# Stepwise mutation of a minibinder against an antibiotic biosynthesis monooxygenase

The target was an antibiotic biosynthesis monooxygenase from Roseobacteraceae.

Target sequence: MILEIVRITVKEGTGDAFVQAMDEAMPLFKATEGCHGIEVLRSFEHPRHYFCLVKWDDVEAHTEKFQKSPDYKKLFNLIGATIEGEIETSHCEFLLRST

Starting binder, the first baseline: SKPLSEEEKREIAEVAERVLEQDDMDLVYKFVRAARDAGFSAKQLKQVEDSPYLDPDYRGEFYMIRHMFYKYYGKGSGGANAAALAAAAAALLQ

No binding was measured for this document; every structure and every effect described here is a computed prediction.

## 1. p.Tyr63Phe/p.Met64Pro

The double mutant p.Tyr63Phe/p.Met64Pro was scored. Predicted verdict: a large loss. Both positions lie on binder helix 4. In the baseline, Tyr63 packed against the target's Phe76 and Ile83 and its side chain hydrogen-bonded to the backbone of Gly85, while Met64 rested on the target's Tyr72, Lys73 and Phe76. The model could not place the mutant reliably on the target, so no new contacts can be described. Proline fits poorly inside a helix, which probably contributed, although the pair was not separated. The baseline was kept.

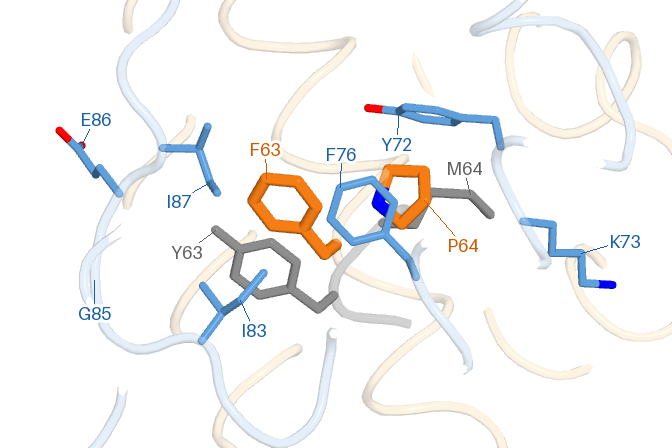
Close-up of p.Tyr63Phe/p.Met64Pro near target residues Tyr72, Lys73, Phe76, Ile83, Gly85, Glu86 and Ile87, with the old side chains in gray, the new ones in orange and the target in blue. Here and below, any dashes link polar atoms that lie close in one sampled model; the discussion ignores those that don't recur across predictions.

## 2. p.Tyr29His/p.Met64Trp

In the binder, p.Tyr29His/p.Met64Trp was expected to lower affinity for the target by a wide margin. Tyr29, on helix 2, had packed on the target's Lys68, and Met64 had covered Tyr72, Lys73 and Phe76. Neither replacement could be assigned a dependable bound position. Tryptophan is much bulkier than methionine and may not have fitted the space at position 64, but the histidine could also have played a part. The baseline did not change.

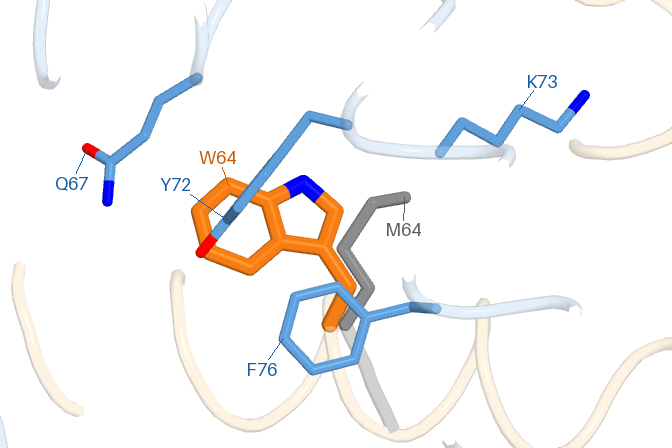
Close-up of p.Met64Trp with target residues Gln67, Tyr72, Lys73 and Phe76.

## 3. p.Glu49Val/p.Glu61Asp

Judged against the baseline, p.Glu49Val/p.Glu61Asp conferred diminished predicted binding, a plain loss. Residue 49, on helix 3, had no lasting target contact before or after. Glu61, on helix 4, had packed on the target's Lys73 and Asn77 and formed a salt bridge with Lys73. Asp61 kept the salt bridge but no longer reached Asn77, and the binder's His67 gained packing on Phe76. The shorter aspartate side chain offers a likely reason for the lost contact. The mutations were not carried forward.

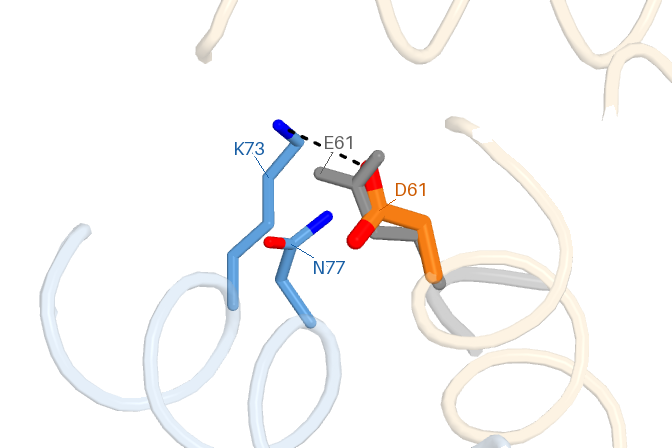
Close-up of p.Glu61Asp with target residues Lys73 and Asn77.

## 4. p.Glu61Pro/p.Tyr63Asn

Binding was evaluated by prediction for p.Glu61Pro/p.Tyr63Asn, which hurt it severely. The baseline used Glu61 for the salt bridge with the target's Lys73, and Tyr63 for packing on Phe76 and Ile83 and for the hydrogen bond to the backbone of Gly85. Proline cannot carry the negative charge, and asparagine is smaller and more polar than tyrosine. These changes plausibly weakened both sites, but the modelled complex was too uncertain to show what replaced the old contacts. The baseline stood.

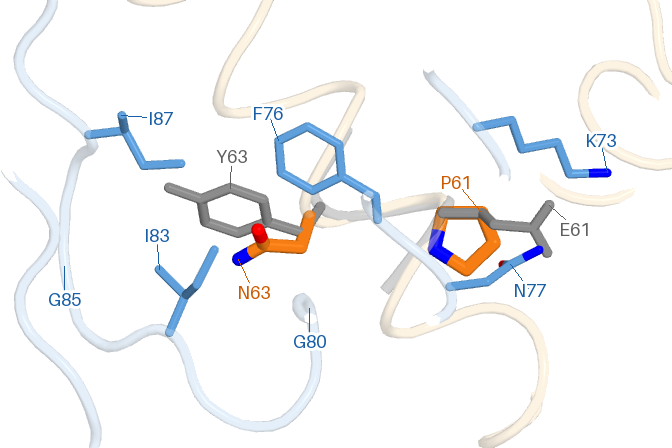
Close-up of p.Glu61Pro/p.Tyr63Asn with target residues Lys73, Phe76, Asn77, Gly80, Ile83, Gly85 and Ile87.

## 5. p.Glu61Lys/p.Lys71Arg

The p.Glu61Lys/p.Lys71Arg mutant looked, in the predictions, like a large step backward. Both residues belong to helix 4. Glu61 had paired with the target's Lys73, and Lys71 had hydrogen-bonded to the target's Gln67. Lysine at position 61 put a positive charge where a negative one had faced Lys73, so repulsion is a reasonable inference. Lys71Arg kept its charge, but its own effect cannot be isolated. The binding arrangement was unresolved, and the baseline was retained.

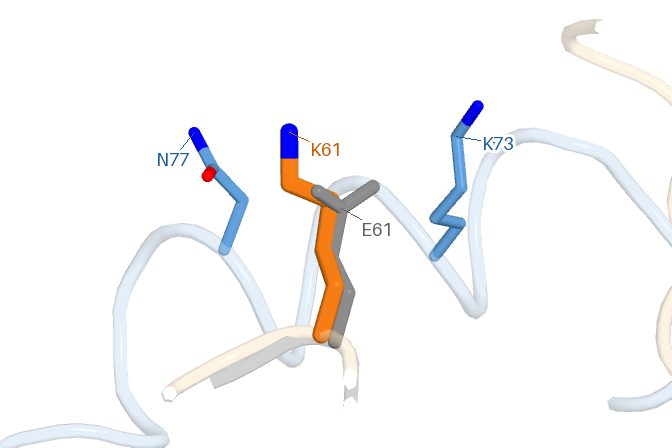
Close-up of p.Glu61Lys with target residues Lys73 and Asn77.

## 6. p.Tyr29Glu/p.Tyr63Phe

Swapping in p.Tyr29Glu/p.Tyr63Phe was predicted to leave an about equally good binder of the target. Glu29 exchanged tyrosine's packing on the target's Lys68 for a salt bridge with the same residue. Phe63 gave up the hydrogen bond to the backbone of Gly85, yet still packed on Phe76 and Ile83 and added Ile87. The retained aromatic ring probably preserved much of what Tyr63 contributed, though a gain at one position may have hidden a cost at the other. With no improvement, the baseline remained in place.

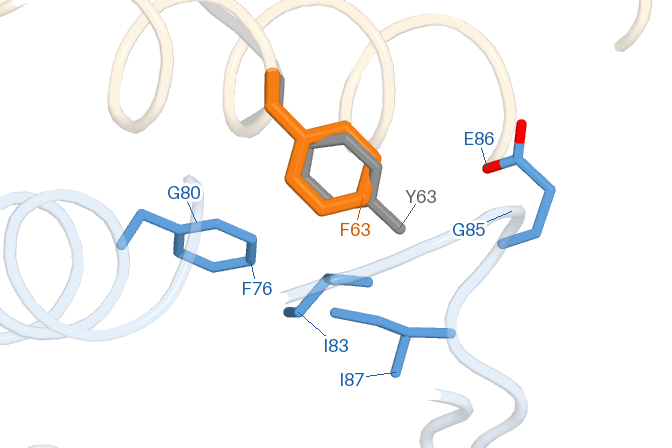
Close-up of p.Tyr63Phe with target residues Phe76, Gly80, Ile83, Gly85, Glu86 and Ile87.

## 7. p.Tyr29Arg/p.Ala42Val

The double mutant p.Tyr29Arg/p.Ala42Val was scored. Predicted verdict: a plain gain. Tyr29 had packed on the target's Lys68; Arg29 instead sat near that lysine with the same charge, which would not normally be favorable. Residue 42, on helix 3, lacked a lasting target contact in either form. The listed contacts therefore do not explain the improvement, nor do they show which mutation was responsible. Both were carried forward, and the baseline now contained Arg29 and Val42.

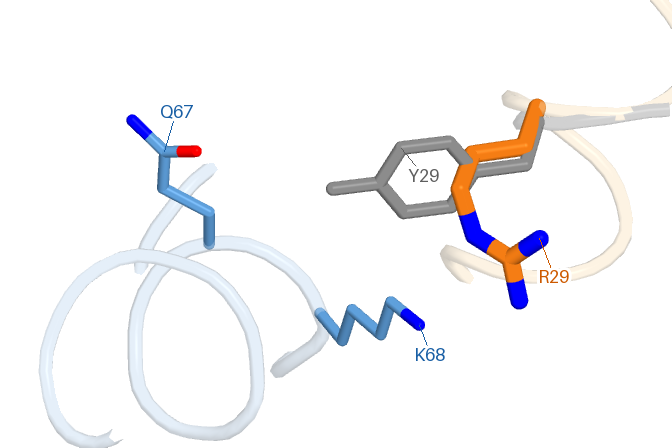
Close-up of p.Tyr29Arg with target residues Gln67 and Lys68.

## 8. p.Met25Ala/p.Gly60Asn

In the binder, p.Met25Ala/p.Gly60Asn was expected to lower affinity for the target substantially. Met25, on helix 2, had packed on the target's Lys68, Ser69 and Tyr72. Gly60, on helix 4, had only brushed Phe76, Gly80 and Ala81. Alanine is much smaller than methionine and could not cover the same surface, while asparagine added bulk at a tight point of approach. Either change could have contributed, and no trustworthy bound model was available to decide between them. The baseline was unchanged.

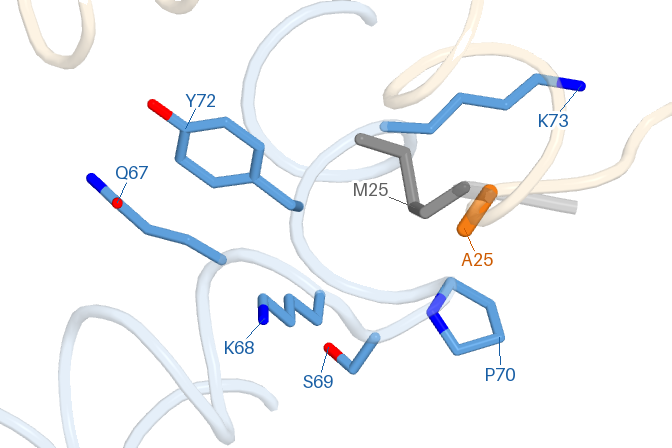
Close-up of p.Met25Ala with target residues Gln67, Lys68, Ser69, Pro70, Tyr72 and Lys73.

## 9. p.Leu20Met/p.Glu61Lys

Judged against the baseline, p.Leu20Met/p.Glu61Lys conferred greatly diminished predicted binding. Leu20, on helix 1, had packed on the target's Lys73 and hydrogen-bonded to it through the binder backbone. Glu61 had held its salt bridge with Lys73 and also hydrogen-bonded to Asn77. Reversing the charge at position 61 again offers the simplest inference, since leucine and methionine are both apolar. The mutant's contacts could not be read with confidence. Neither mutation was kept.

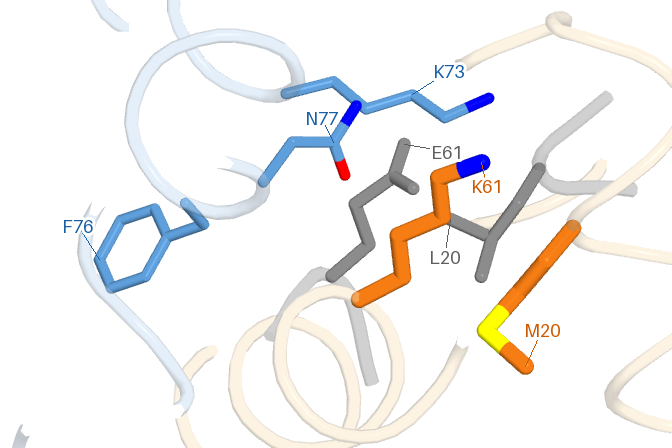
Close-up of p.Leu20Met/p.Glu61Lys with target residues Lys73, Phe76 and Asn77.

## 10. p.Asp57Gln/p.Tyr63Ile

Binding was evaluated by prediction for p.Asp57Gln/p.Tyr63Ile, which plainly hurt it. Asp57, on helix 4, had lightly touched the target's Asn77, and Gln57 lost even that. Tyr63 had packed on Phe76, Ile83 and Ile87 and hydrogen-bonded to the backbone of Gly85; Ile63 packed only on Phe76 and Gly80. Elsewhere, the binder's Arg66 took up a hydrogen bond to the Gly85 backbone, His67 packed on Phe76 and Tyr70 hydrogen-bonded to the target's Glu88, while Glu61 lost its bond to Asn77. Isoleucine is apolar but lacks an aromatic ring, which may explain the reduced coverage. The baseline was kept.

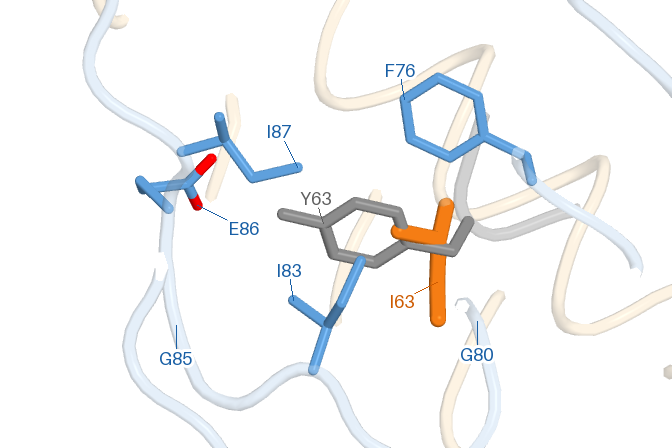
Close-up of p.Tyr63Ile with target residues Phe76, Gly80, Ile83, Gly85, Glu86 and Ile87.

## 11. p.Met64Tyr/p.Tyr70Asn

The p.Met64Tyr/p.Tyr70Asn mutant looked, in the predictions, like a large step backward. Met64 had packed on the target's Tyr72, Lys73 and Phe76, whereas Tyr70, further along helix 4, had made only faint contact with Glu86. Tyrosine is larger and more polar than methionine, so it may have suited this apolar contact poorly. The loss of the ring at position 70 could also have mattered. The model gave no reliable view of the new interface, and the baseline stood.

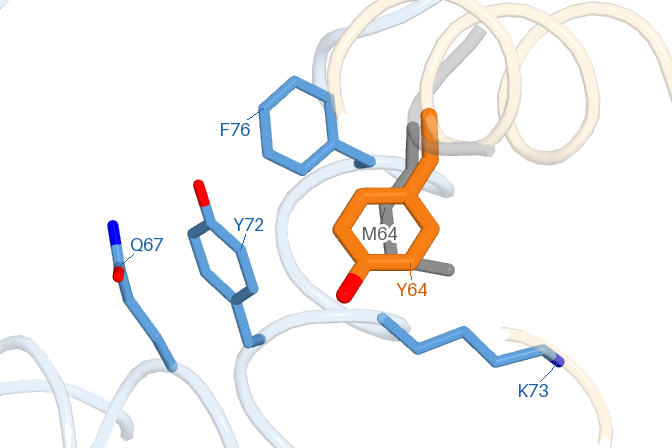
Close-up of p.Met64Tyr with target residues Gln67, Tyr72, Lys73 and Phe76.

## 12. p.Leu20Glu/p.Asp57Asn

Swapping in p.Leu20Glu/p.Asp57Asn was predicted to leave a plainly weaker binder of the target. Glu20 preserved the backbone hydrogen bond to the target's Lys73 but lost leucine's packing there. Asn57 touched Asn77 as lightly as Asp57 had. A negative charge near Lys73 might have been expected to help, yet no new salt bridge appeared; the missing apolar packing is the more likely cost. Neither mutation entered the baseline.

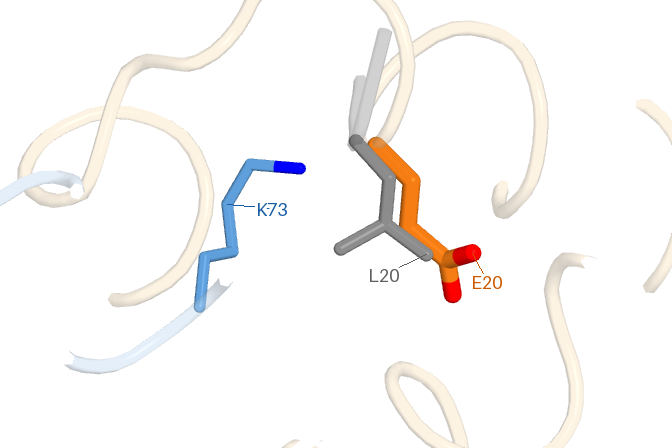
Close-up of p.Leu20Glu with target residue Lys73.

## 13. p.Arg59Ile/p.Met68Ile

The double mutant p.Arg59Ile/p.Met68Ile was scored. Predicted verdict: a plain gain. Both sites are on helix 4. Arg59 had no lasting target contact, whereas Ile59 packed on the target's Ala81. Ile68 packed on Tyr72, just as Met68 had. In addition, Arg29 now hydrogen-bonded to the backbone of the target's Gln67, and Tyr63 packed on Gly80. The match between apolar Ile59 and Ala81 probably helped, but the two mutations were not tested apart. Both joined Arg29 and Val42 in the new baseline.

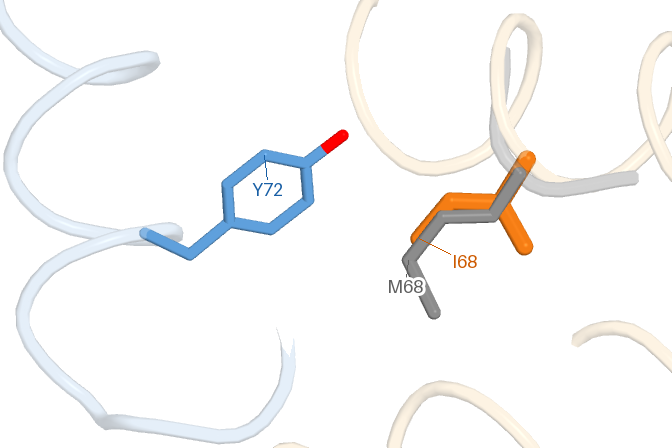
Close-up of p.Met68Ile with target residue Tyr72.

## 14. p.Asp23Ala/p.Tyr63Asp

In the binder, p.Asp23Ala/p.Tyr63Asp was expected to lower affinity for the target markedly. Asp23, in a loop, had packed on the target's Lys73 and formed a salt bridge with it. Tyr63 had packed on Phe76, Gly80, Ile83 and Ile87 and bonded to the Gly85 backbone. Alanine removed a charge that suited Lys73, while aspartate placed one among largely apolar neighbors. Both changes are plausible causes, but no firm bound pose supported a finer account. The baseline was retained.

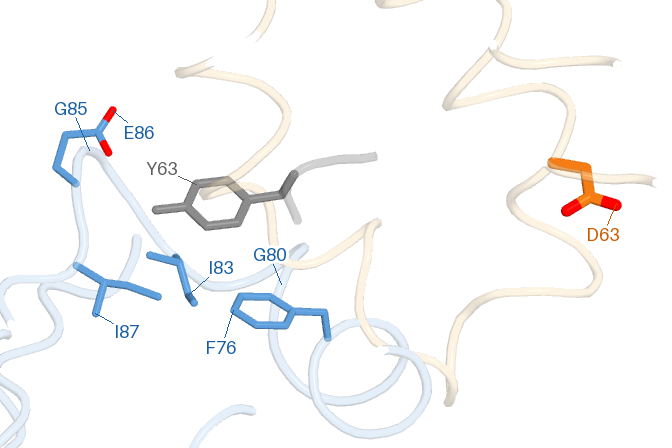
Close-up of p.Tyr63Asp, laid onto the earlier design's pose, with target residues Phe76, Gly80, Ile83, Gly85, Glu86 and Ile87.

## 15. p.Leu20Lys/p.Tyr70Trp

Judged against the baseline, p.Leu20Lys/p.Tyr70Trp conferred greatly diminished predicted binding. Leu20 by now only skimmed the target's Lys73, and Tyr70 packed on Glu86. Lysine at position 20 brought a second positive charge toward Lys73, a likely disadvantage. Tryptophan kept an aromatic ring at position 70 but was larger, and its separate effect is unknown. The mutant could not be docked convincingly in the model, so the baseline continued unchanged.

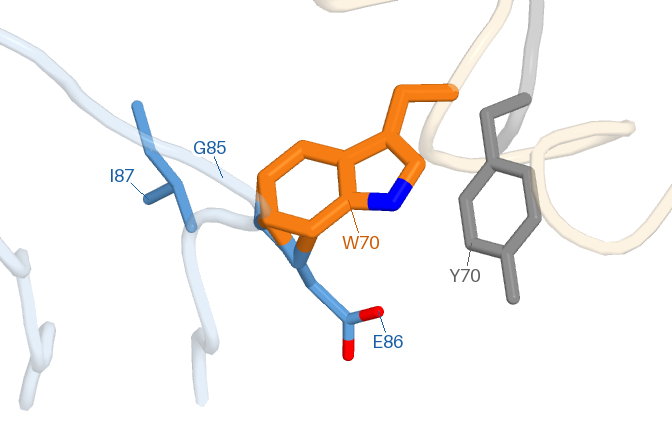
Close-up of p.Tyr70Trp with target residues Gly85, Glu86 and Ile87.

## 16. p.Leu20Val/p.His67Leu

Binding was evaluated by prediction for p.Leu20Val/p.His67Leu, which hurt it severely. Val20 still skimmed the target's Lys73. On helix 4, His67 had lightly touched Tyr72, Phe76, Glu86 and Ile87; Leu67 packed more firmly on Phe76 and Ile87. Arg29 also gained packing on Lys68, while Tyr63 lost its packing on Gly80. These modest changes do not account for so large a loss. The baseline was kept.

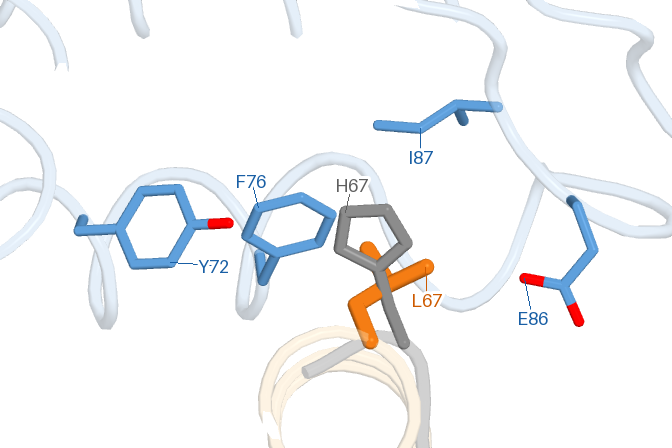
Close-up of p.His67Leu with target residues Tyr72, Phe76, Glu86 and Ile87.

## 17. p.Leu20Arg/p.Met64Phe

The p.Leu20Arg/p.Met64Phe mutant looked, in the predictions, like a large step backward. Arg20 lost leucine's slight contact with the target's Lys73, whereas Phe64 packed on Tyr72, Lys73 and Phe76 exactly as Met64 had. Around them, Met25 lost its packing on Lys68, Ile59 its packing on Ala81, and Asp57 its backbone hydrogen bond to Asn77. Glu61 gained a backbone hydrogen bond to Asn77, Tyr63 packed on Ala81, and Arg66 came near the like-charged Lys11 of the target. The scattered losses may have contributed, but the contacts do not fully explain the size of the effect. The baseline stood.

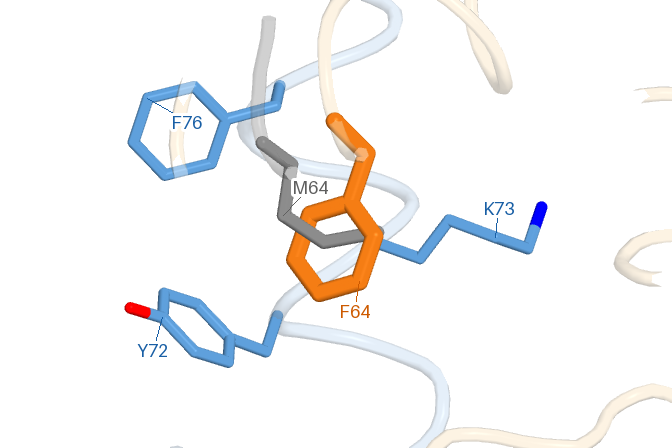
Close-up of p.Met64Phe with target residues Tyr72, Lys73 and Phe76.

## 18. p.Arg29His/p.Met64Lys

Swapping in p.Arg29His/p.Met64Lys was predicted to leave a far weaker binder of the target. Arg29 had hydrogen-bonded to the backbone of the target's Gln67, and Met64 had packed on Tyr72, Lys73 and Phe76. Lysine at position 64 set a positive charge beside Lys73 and replaced an apolar side chain, a probable source of the loss. The histidine may have added to it, and the mutant's placement was too doubtful to tell. The baseline was not altered.

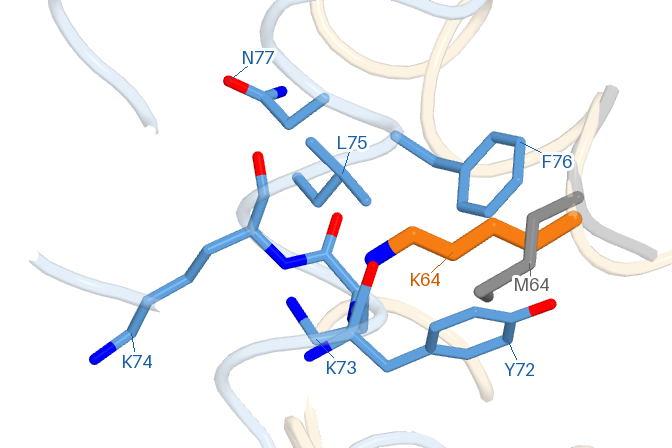
Close-up of p.Met64Lys, laid onto the earlier design's pose, with target residues Tyr72, Lys73, Lys74, Leu75, Phe76 and Asn77.

## The final design

The best design was the baseline from step 13, which carried p.Tyr29Arg, p.Ala42Val, p.Arg59Ile and p.Met68Ile. It was predicted to bind far better than the starting binder.

Final design: SKPLSEEEKREIAEVAERVLEQDDMDLVRKFVRAARDAGFSVKQLKQVEDSPYLDPDYIGEFYMIRHIFYKYYGKGSGGANAAALAAAAAALLQ

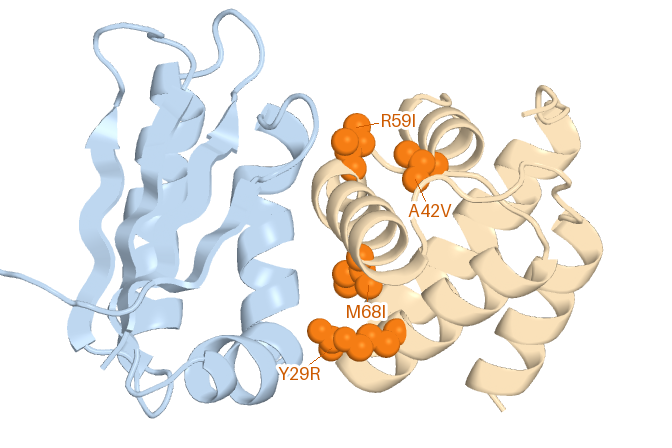
The whole final complex, with the target in pale blue, the binder in pale orange and the side chains that differ from the start shown as orange spheres.

## What this target wants from a binder

The predictions favored a binder that met the target's Lys73 with negative charge and covered the neighboring apolar surface with well-fitted side chains. Glutamate was the best choice tried at position 61: aspartate kept the salt bridge but came with a loss, and both pairs containing lysine fared far worse. Asp23 also appeared worth keeping, although its only replacement was tested alongside a disruptive change at Tyr63.

Position 63 called for a large aromatic side chain over Phe76 and Ile83. Phenylalanine was tolerated in one pair, so the tyrosine's hydrogen bond to Gly85 seemed helpful at most, not essential. Isoleucine, asparagine and aspartate all accompanied losses. At position 64, methionine outlasted proline, tryptophan, tyrosine, phenylalanine and lysine, which advises against changing it, even though every test was paired and the phenylalanine result was not explained by contacts. Met25 likewise seemed to need its length and apolar character, with the same caution about pairing.

Apolar isoleucine at positions 59 and 68 was favored as a pair, facing Ala81 and Tyr72. Arginine at position 29 was favored together with Val42, despite its nearness to Lys68; glutamate there made a salt bridge without a net gain, so matching charge alone was a poor guide at this site. No replacement of Leu20, Asp57, His67 or Tyr70 came with an improvement, but their separate effects remain uncertain. Overall, the predictions advise against positive charge near Lys73, polar or charged groups in the apolar patch, and proline within helix 4.